# A minibinder against a SnoaL-like protein, side chain by side chain

Our target was a SnoaL-like domain-containing protein from Streptomycetaceae: MNRHDDTTIGLPGEVDLVTAAGVDHVRLVYDYLDAGDLDSCASLLHDGVVFELPGMPPVRGRTAVLRARLGHTPPRGRHEIDRVVAQNRCVVAAGRCVDPDAGGRELHFVDFFSITDDGMVRACTRYYHVAP

We began with this 93-residue minibinder: SNNENIKFRVRYYFDDNDRPSEVRMKPVGYDEFEPFKVKNHDDAREQLKAFIEEYVRKNADPDASEEEIEEIIKAILIQVMTKLRRLHAEARQ

Backbone model:
């Protein structure tokens, strides 16, 4: 055991806990993808997760979604999230996917996430400013 | 109300590869932590949900509805798991 943290957890007050957790989880999806930690990324996805990309039929299920997600980012791309807006279990992340090995080419995107009542990613629709 | 007094102390442990390895939980006011050895985030969620549910069902307001009990369990579990994931991500930075 390398580390521990001691936290007290009780009922939240008037905050929308699920939406707030959704924001944290969405940011973690990008972090886990960038680190290549696909098992941790999958743990944030609902079993029936649906991913929608431009010009493609919907992709369903954790494994298929992760494969499609990796195939649509530039090789070795990293996510840089510029803005996150959230309300009512909807989380919208606007950012750029950057490939440092390809001269820093940027692909600007917006991801529209829906979050389950237990904080998991239920769906994601990806939009691009300029078609990849 | 009894629901407002439902609080847990939680300790998170990571192995030499910075993966979650153990979570210890106890209700506030208890002396001893219950240890849970965990294989991954999904396994952690399953074990911790069972522990939280057992305690909440025994200690929530006696007239709480099933829906109210389920919302308490969900709220506590979300917070526990979100913290575990955040600590995991921080450990790898």

Let's get to know the site. The binder's first strand paired with the target's N-terminal strand, which carried Asp5, Asp6 and Ile9. The binder's second helix ran from the target loop at Leu11 and Pro12, past Leu17, to a helical surface bearing Asp24, Leu28 and Tyr32. Its first helix sat beside target Ser43 and Arg62.

Every structure here was predicted, and every outcome came from the model's scoring of the interface, not from measurement.

## The paired strands and their surroundings

Trial 1, p.Arg9Lys, ranked about level with the starting design. On the binder's first strand, arginine had formed a salt bridge with target Asp6 and rested against Thr8. Lysine hydrogen-bonded to Thr8 instead, and a backbone bond between binder Tyr12 and target Asp5 disappeared. Binder Arg11 still paired with Asp6, which may have cushioned the loss. The change was not kept.

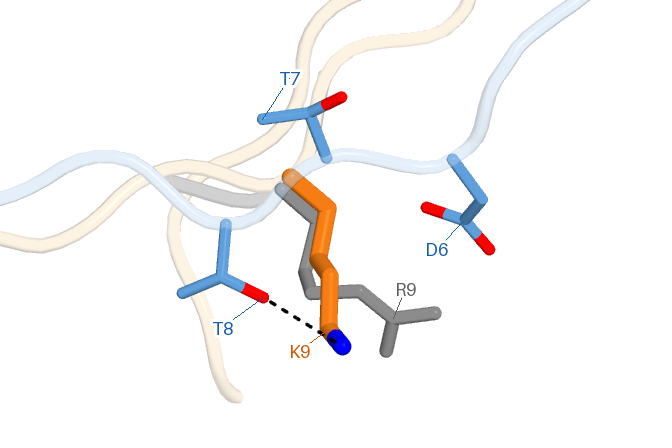
The p.Arg9Lys change, with the old side chain in gray, the new one in orange, and target Asp6, Thr7 and Thr8 in blue. Throughout, dashed lines are the polar contacts of just the one model drawn; only those that persist from model to model count as bonds in the text.

In trial 2, p.Asp42Val + p.Gln79Tyr, the modelled interface deteriorated sharply. On the first helix, aspartate had touched target Ser43 and formed a salt bridge with Arg62, whereas valine held no lasting contact. On the second, tyrosine kept glutamine's packing against target Ile9 and Leu17 and added Pro12, but lost the hydrogen bond to the Gly10 backbone. Either loss of a polar partner could have hurt, and both changes were dropped.

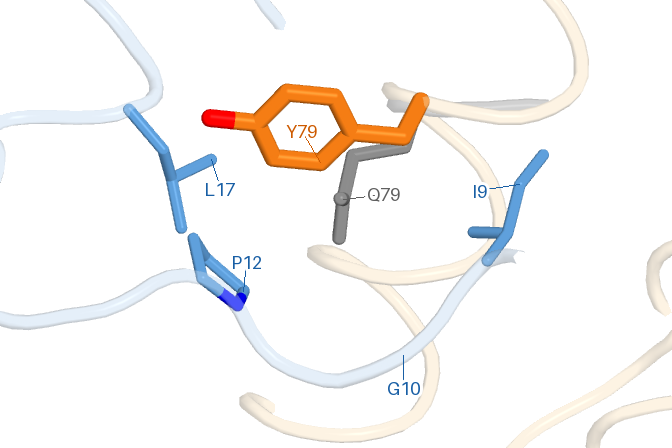
The p.Gln79Tyr change among target Ile9, Gly10, Pro12 and Leu17.

Trial 3, p.Asn40Ser, made no real difference to the ranking. Neither side chain at this binder loop position engaged the target steadily, so there was presumably little to gain or lose. Asparagine stayed.

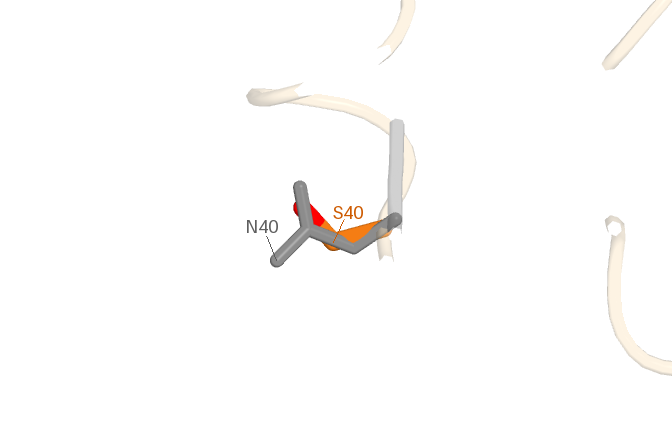
The p.Asn40Ser change, with no target residue near enough to be drawn.

With p.Tyr12Phe + p.His88Arg, trial 4 was far less likely to bind, by the model. In the first strand, phenylalanine kept the backbone bond to target Asp5, added one to His4, and shifted its packing from Asp5 to Thr7. In the second helix, histidine had both leaned on target Tyr32 and hydrogen-bonded to it; arginine bonded to Ser40 instead. Binder Arg85 also reached target Met120, while binder Ala75 left target Pro12. Abandoning Tyr32 was a plausible cost, but so was removing the binder tyrosine's hydroxyl. Neither change went forward.

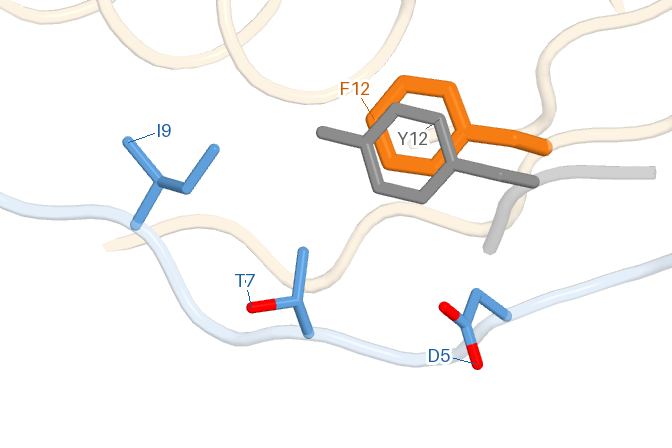
The p.Tyr12Phe change beside target Asp5, Thr7 and Ile9.

Trial 5, p.Val10Ala, was comparable to the start by the score. This strand position held target Thr7 through a backbone hydrogen bond, which alanine could supply equally well. Contacts shifted elsewhere, including binder Leu87 moving from target Asp5 to His4, without evident net effect. The start remained the best design so far.

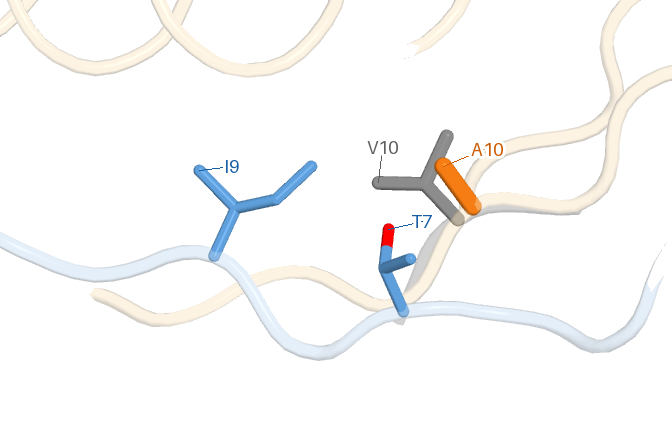
The p.Val10Ala change with target Thr7 and Ile9.

## Along the second helix

Trial 6, p.Ile76Leu, ranked lower and was discarded. Isoleucine had only grazed target Ile9, while leucine lay against Ile9, Gly10 and Leu11. The binder's first strand gained contacts too, but its Ala75 lost target Pro12 and its Val80 lost target Ile9. Perhaps the differently branched side chain unseated its neighbours on the helix. Notice that new contacts did not guarantee a better result.

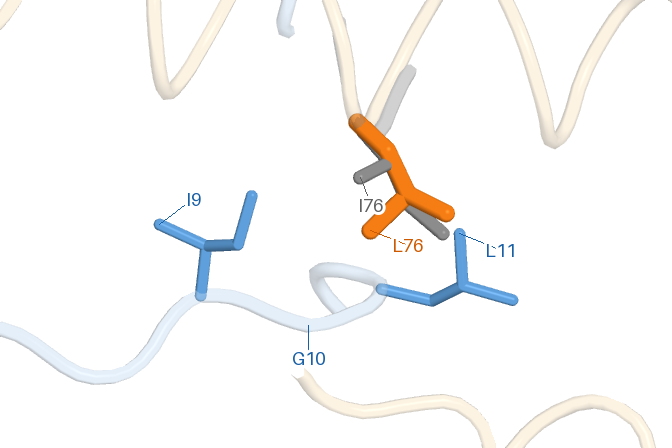
The p.Ile76Leu change next to target Ile9, Gly10 and Leu11.

In trial 7, p.Ala75Leu left the design about as likely to bind, by the model. Leucine preserved alanine's contact with target Pro12 and extended to Leu17. This nonpolar patch apparently had room for a larger side chain without rewarding it, and alanine was retained.

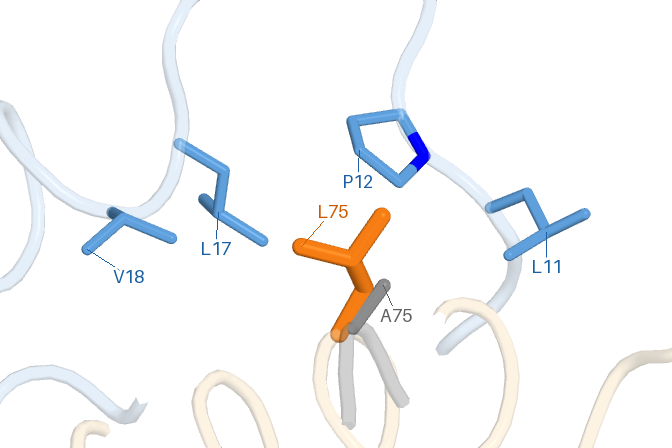
The p.Ala75Leu change with target Leu11, Pro12, Leu17 and Val18.

Trial 8, p.Val80Leu, was inferior by the score, so valine stayed. Both side chains sat against target Ile9, and the contacts did not explain the decline.

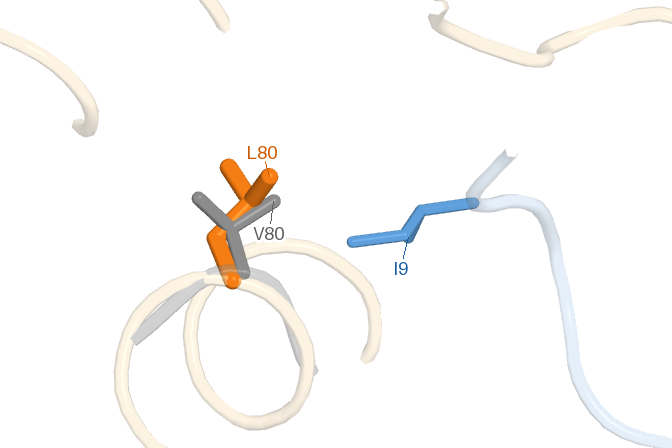
The p.Val80Leu change beside target Ile9.

With p.Arg92Met in trial 9, the modelled interface improved. Near the end of the helix, arginine had formed a salt bridge with target Asp37. Methionine settled against target Tyr32 instead, while binder His41 lost touch with target Ser43. An exposed salt bridge competes with water, so a flexible, nonpolar side chain on an aromatic ring may have been the better bargain. This became the best design so far.

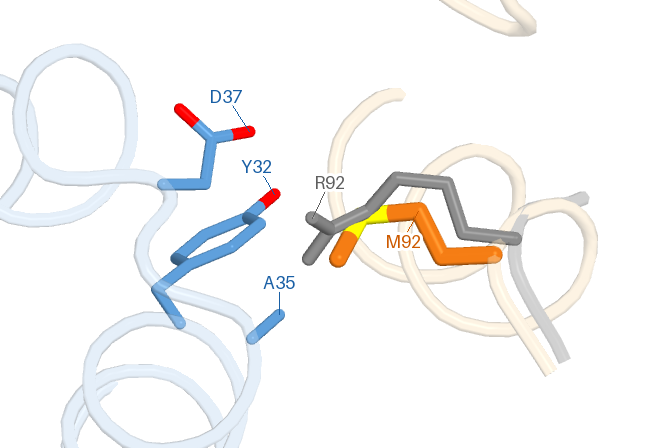
The p.Arg92Met change near target Tyr32, Ala35 and Asp37.

Trial 10 added p.Arg85Phe to that design and ranked higher. Arginine had hydrogen-bonded to target Ser43, including its backbone, and touched Leu44. Phenylalanine nestled among Tyr32, Ser43 and Leu44, suggesting that this partly hydrophobic spot suited a ring. The first helix adjusted as well: binder His41 left target Ser40, and binder Arg45 gave up its salt bridge with target Asp118 to bond to the Ser43 backbone, beside Met120 and the like-charged Arg62. That backbone thus kept a polar partner. Binder Phe85 was carried forward with Met92.

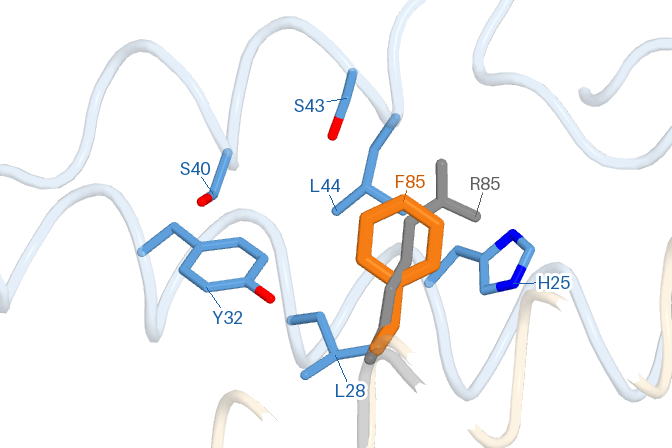
The p.Arg85Phe change among target His25, Leu28, Tyr32, Ser40, Ser43 and Leu44.

## The aspartates of the target's strand

Trial 11 repeated p.Arg9Lys on this new background, and the ranking hardly moved. Once more the strand residue traded its salt bridge with target Asp6 for a hydrogen bond to Thr8; this time binder Leu87 also lost contact with target Asp5. The two arrangements seemed interchangeable, and arginine stayed.

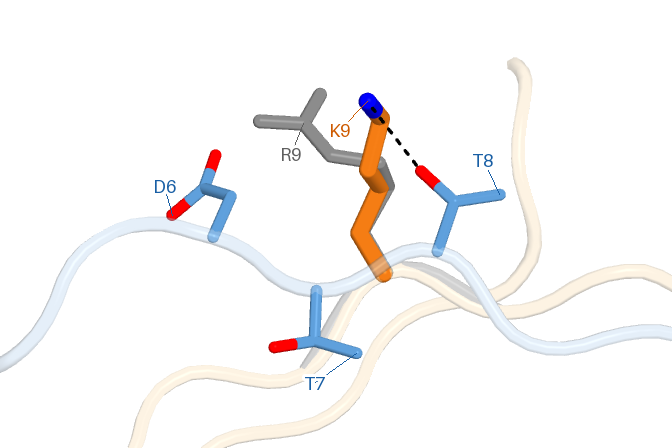
The p.Arg9Lys change with target Asp6, Thr7 and Thr8.

Trial 12, p.Leu87Lys, was roughly equivalent by the score. From the second helix, lysine touched target Asp5 as leucine had, and added a salt bridge to it. But binder Lys83 lost its own bridge to that aspartate, so one lysine appeared simply to replace another. The change was not adopted.

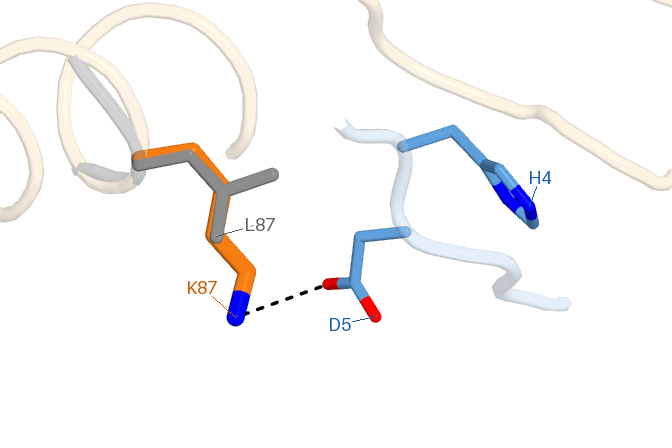
The p.Leu87Lys change beside target His4 and Asp5.

After p.Arg11Trp in trial 13, the modelled interface was no better or worse to speak of. Tryptophan on the first strand still lay against target Asp6 but could not make arginine's salt bridge. The binder also lost contacts with target Met1 and Asn2, while its Asp42 gained a hydrogen bond to target Ser43. Binder Arg9 may have been partner enough for Asp6. The best design so far kept Arg11.

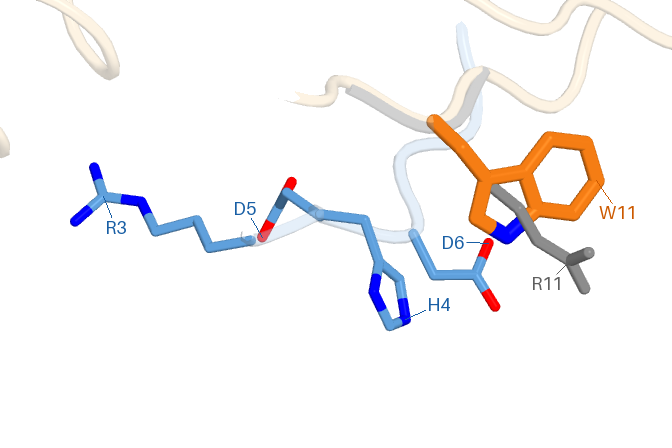
The p.Arg11Trp change along target Arg3, His4, Asp5 and Asp6.

## The target's helix around Leu28

Trial 14, p.Arg86Lys + p.Ala89Phe, was more likely to bind, by the model. Both positions lay on the second helix. Lysine preserved the salt bridge with target Asp24 and also packed against it. Where alanine had scarcely reached target Leu28 and Tyr32, phenylalanine covered both, along with Asp31. Binder Asp42 gained a hydrogen bond to target Ser43, too. Filling a nonpolar gap was an attractive explanation, but neither change was tried alone. Both entered the best design so far.

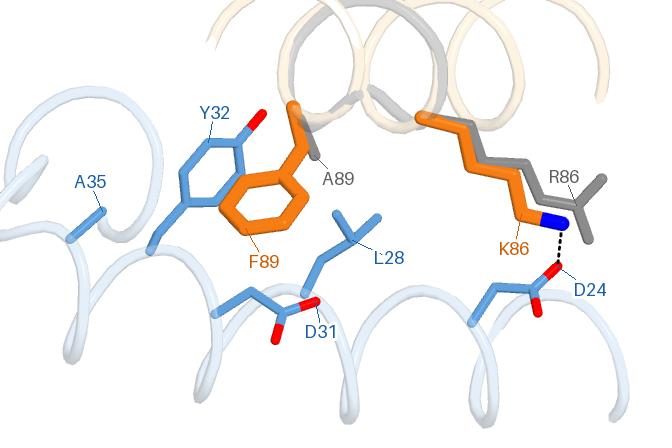
The p.Arg86Lys + p.Ala89Phe changes with target Asp24, Leu28, Asp31, Tyr32 and Ala35.

In trial 15, p.Lys86Leu ranked about the same as that design. Leucine gave up the salt bridge with target Asp24 and leaned on Leu28, while binder Phe14 picked up target Arg3. Nonpolar packing may have made up for the lost charge pair. Lysine was retained.

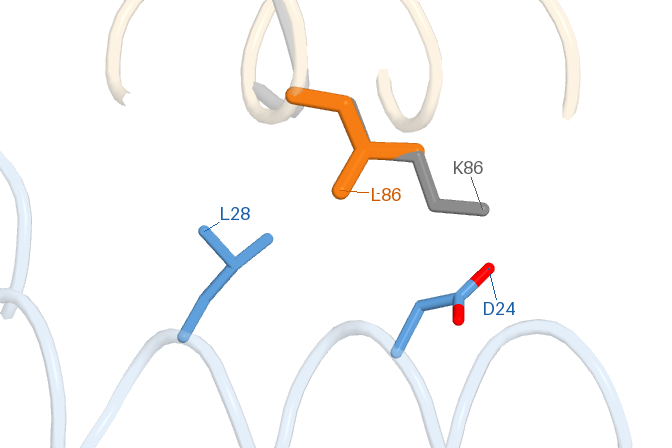
The p.Lys86Leu change near target Asp24 and Leu28.

## The binder's strands and first helix

Trial 16, p.Tyr13Leu, was on a par with the best design so far and was not kept. Tyrosine on the first strand had rested on target Met1 and Arg3, whereas leucine met His4. Its strand neighbours gained packing, but binder Tyr12 lost a backbone bond to target His4, and binder Phe85 slipped off target Tyr32. These and other shifts may have cancelled out.

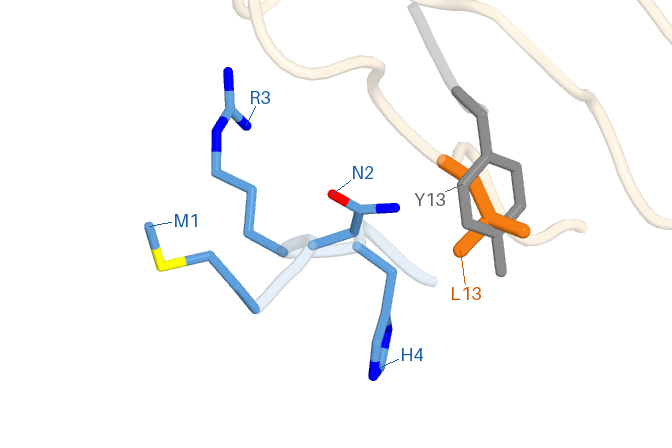
The p.Tyr13Leu change with target Met1, Asn2, Arg3 and His4.

With p.Phe8Leu, trial 17 left the ranking essentially unchanged. Both residues joined target Ile9 through a backbone hydrogen bond, which needed no aromatic ring. Elsewhere the binder gained contact with target Leu11 and lost some with Asp5. Phenylalanine stayed in the first strand.

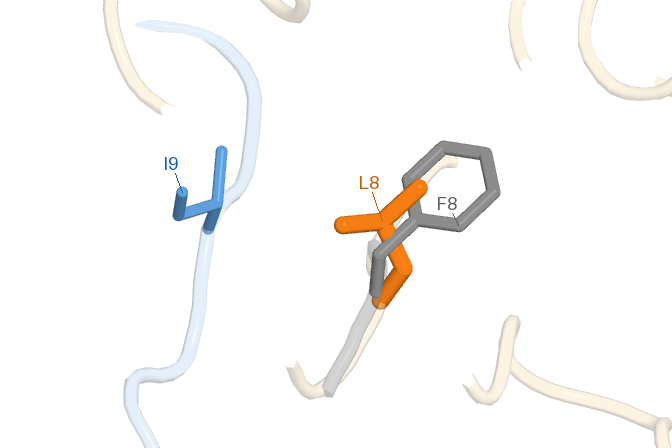
The p.Phe8Leu change beside target Ile9.

Trial 18, p.Glu22Met, was neither superior nor inferior by the score. On the second strand, glutamate had merely brushed target Met1, and methionine found no stable partner. The position was probably too peripheral to matter, and the change was left out.

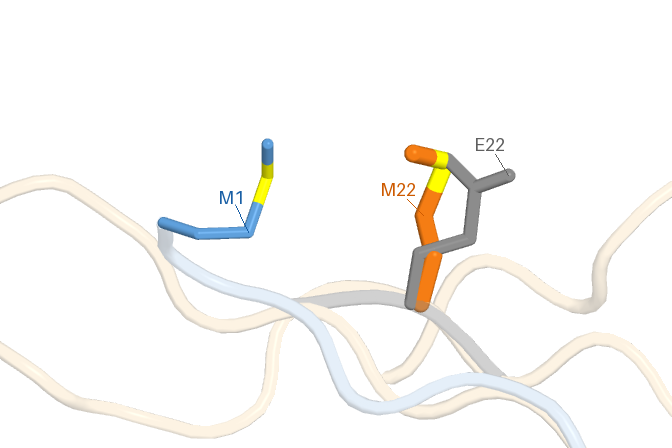
The p.Glu22Met change near target Met1.

In trial 19, p.Asp42Arg, the modelled interface deteriorated. Aspartate on the first helix had hydrogen-bonded to target Ser43 and formed a salt bridge with Arg62. Arginine lost both and set a positive charge beside Arg62; among other shifts, binder Phe85 left target Tyr32. Repulsion may have contributed, though loss of aspartate's partners was the explanation that also fitted the valine in trial 2. Aspartate was retained.

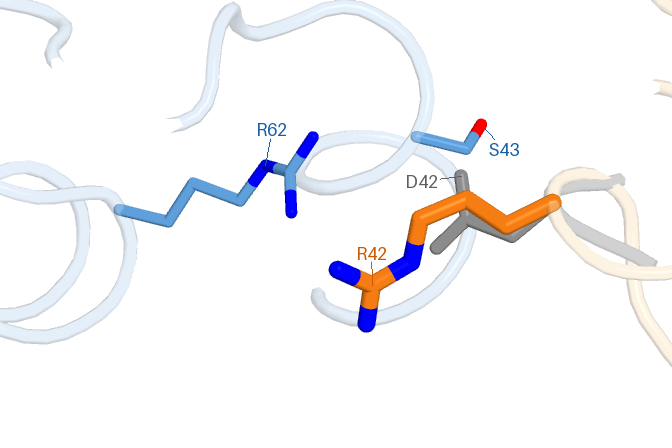
The p.Asp42Arg change with target Ser43 and Arg62.

## The whole interface

The best design overall carried p.Arg85Phe + p.Arg86Lys + p.Ala89Phe + p.Arg92Met. It ranked far higher than the start, and its interface was predicted with confidence.

Here was its sequence: SNNENIKFRVRYYFDDNDRPSEVRMKPVGYDEFEPFKVKNHDDAREQLKAFIEEYVRKNADPDASEEEIEEIIKAILIQVMTKLFKLHFEAMQ

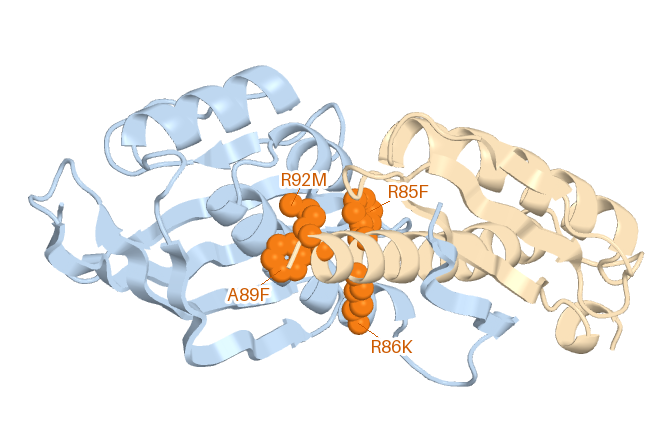
The final complex, with the target in pale blue, the binder in pale orange, and side chains that differ from the start as orange spheres.

So what did this target want? The predictions favored nonpolar side chains toward the end of the binder's second helix, around target Leu28, Tyr32 and Leu44. Binder Phe85 helped by itself, and Phe89 helped in combination with Lys86, where leucine served about equally well. Methionine was preferred to arginine at binder position 92, although it held no steady target contact in the final complex.

Binder positions 8 to 14 paired with the target's strand through the backbone and tolerated every single change tried there. The second helix was more selective near target Ile9: the predictions favored the beta-branched binder Ile76 and Val80, and leucine was a choice to avoid at either.

Finally, the predictions favored keeping particular polar partners. The clearest was an acidic binder Asp42 facing target Arg62, where a positive charge fared worse. With less certainty, since they were changed only in pairs, they also favored retaining binder Tyr12 on the strand, binder Gln79 bonded to the target's Gly10 backbone, and binder His88 against target Tyr32.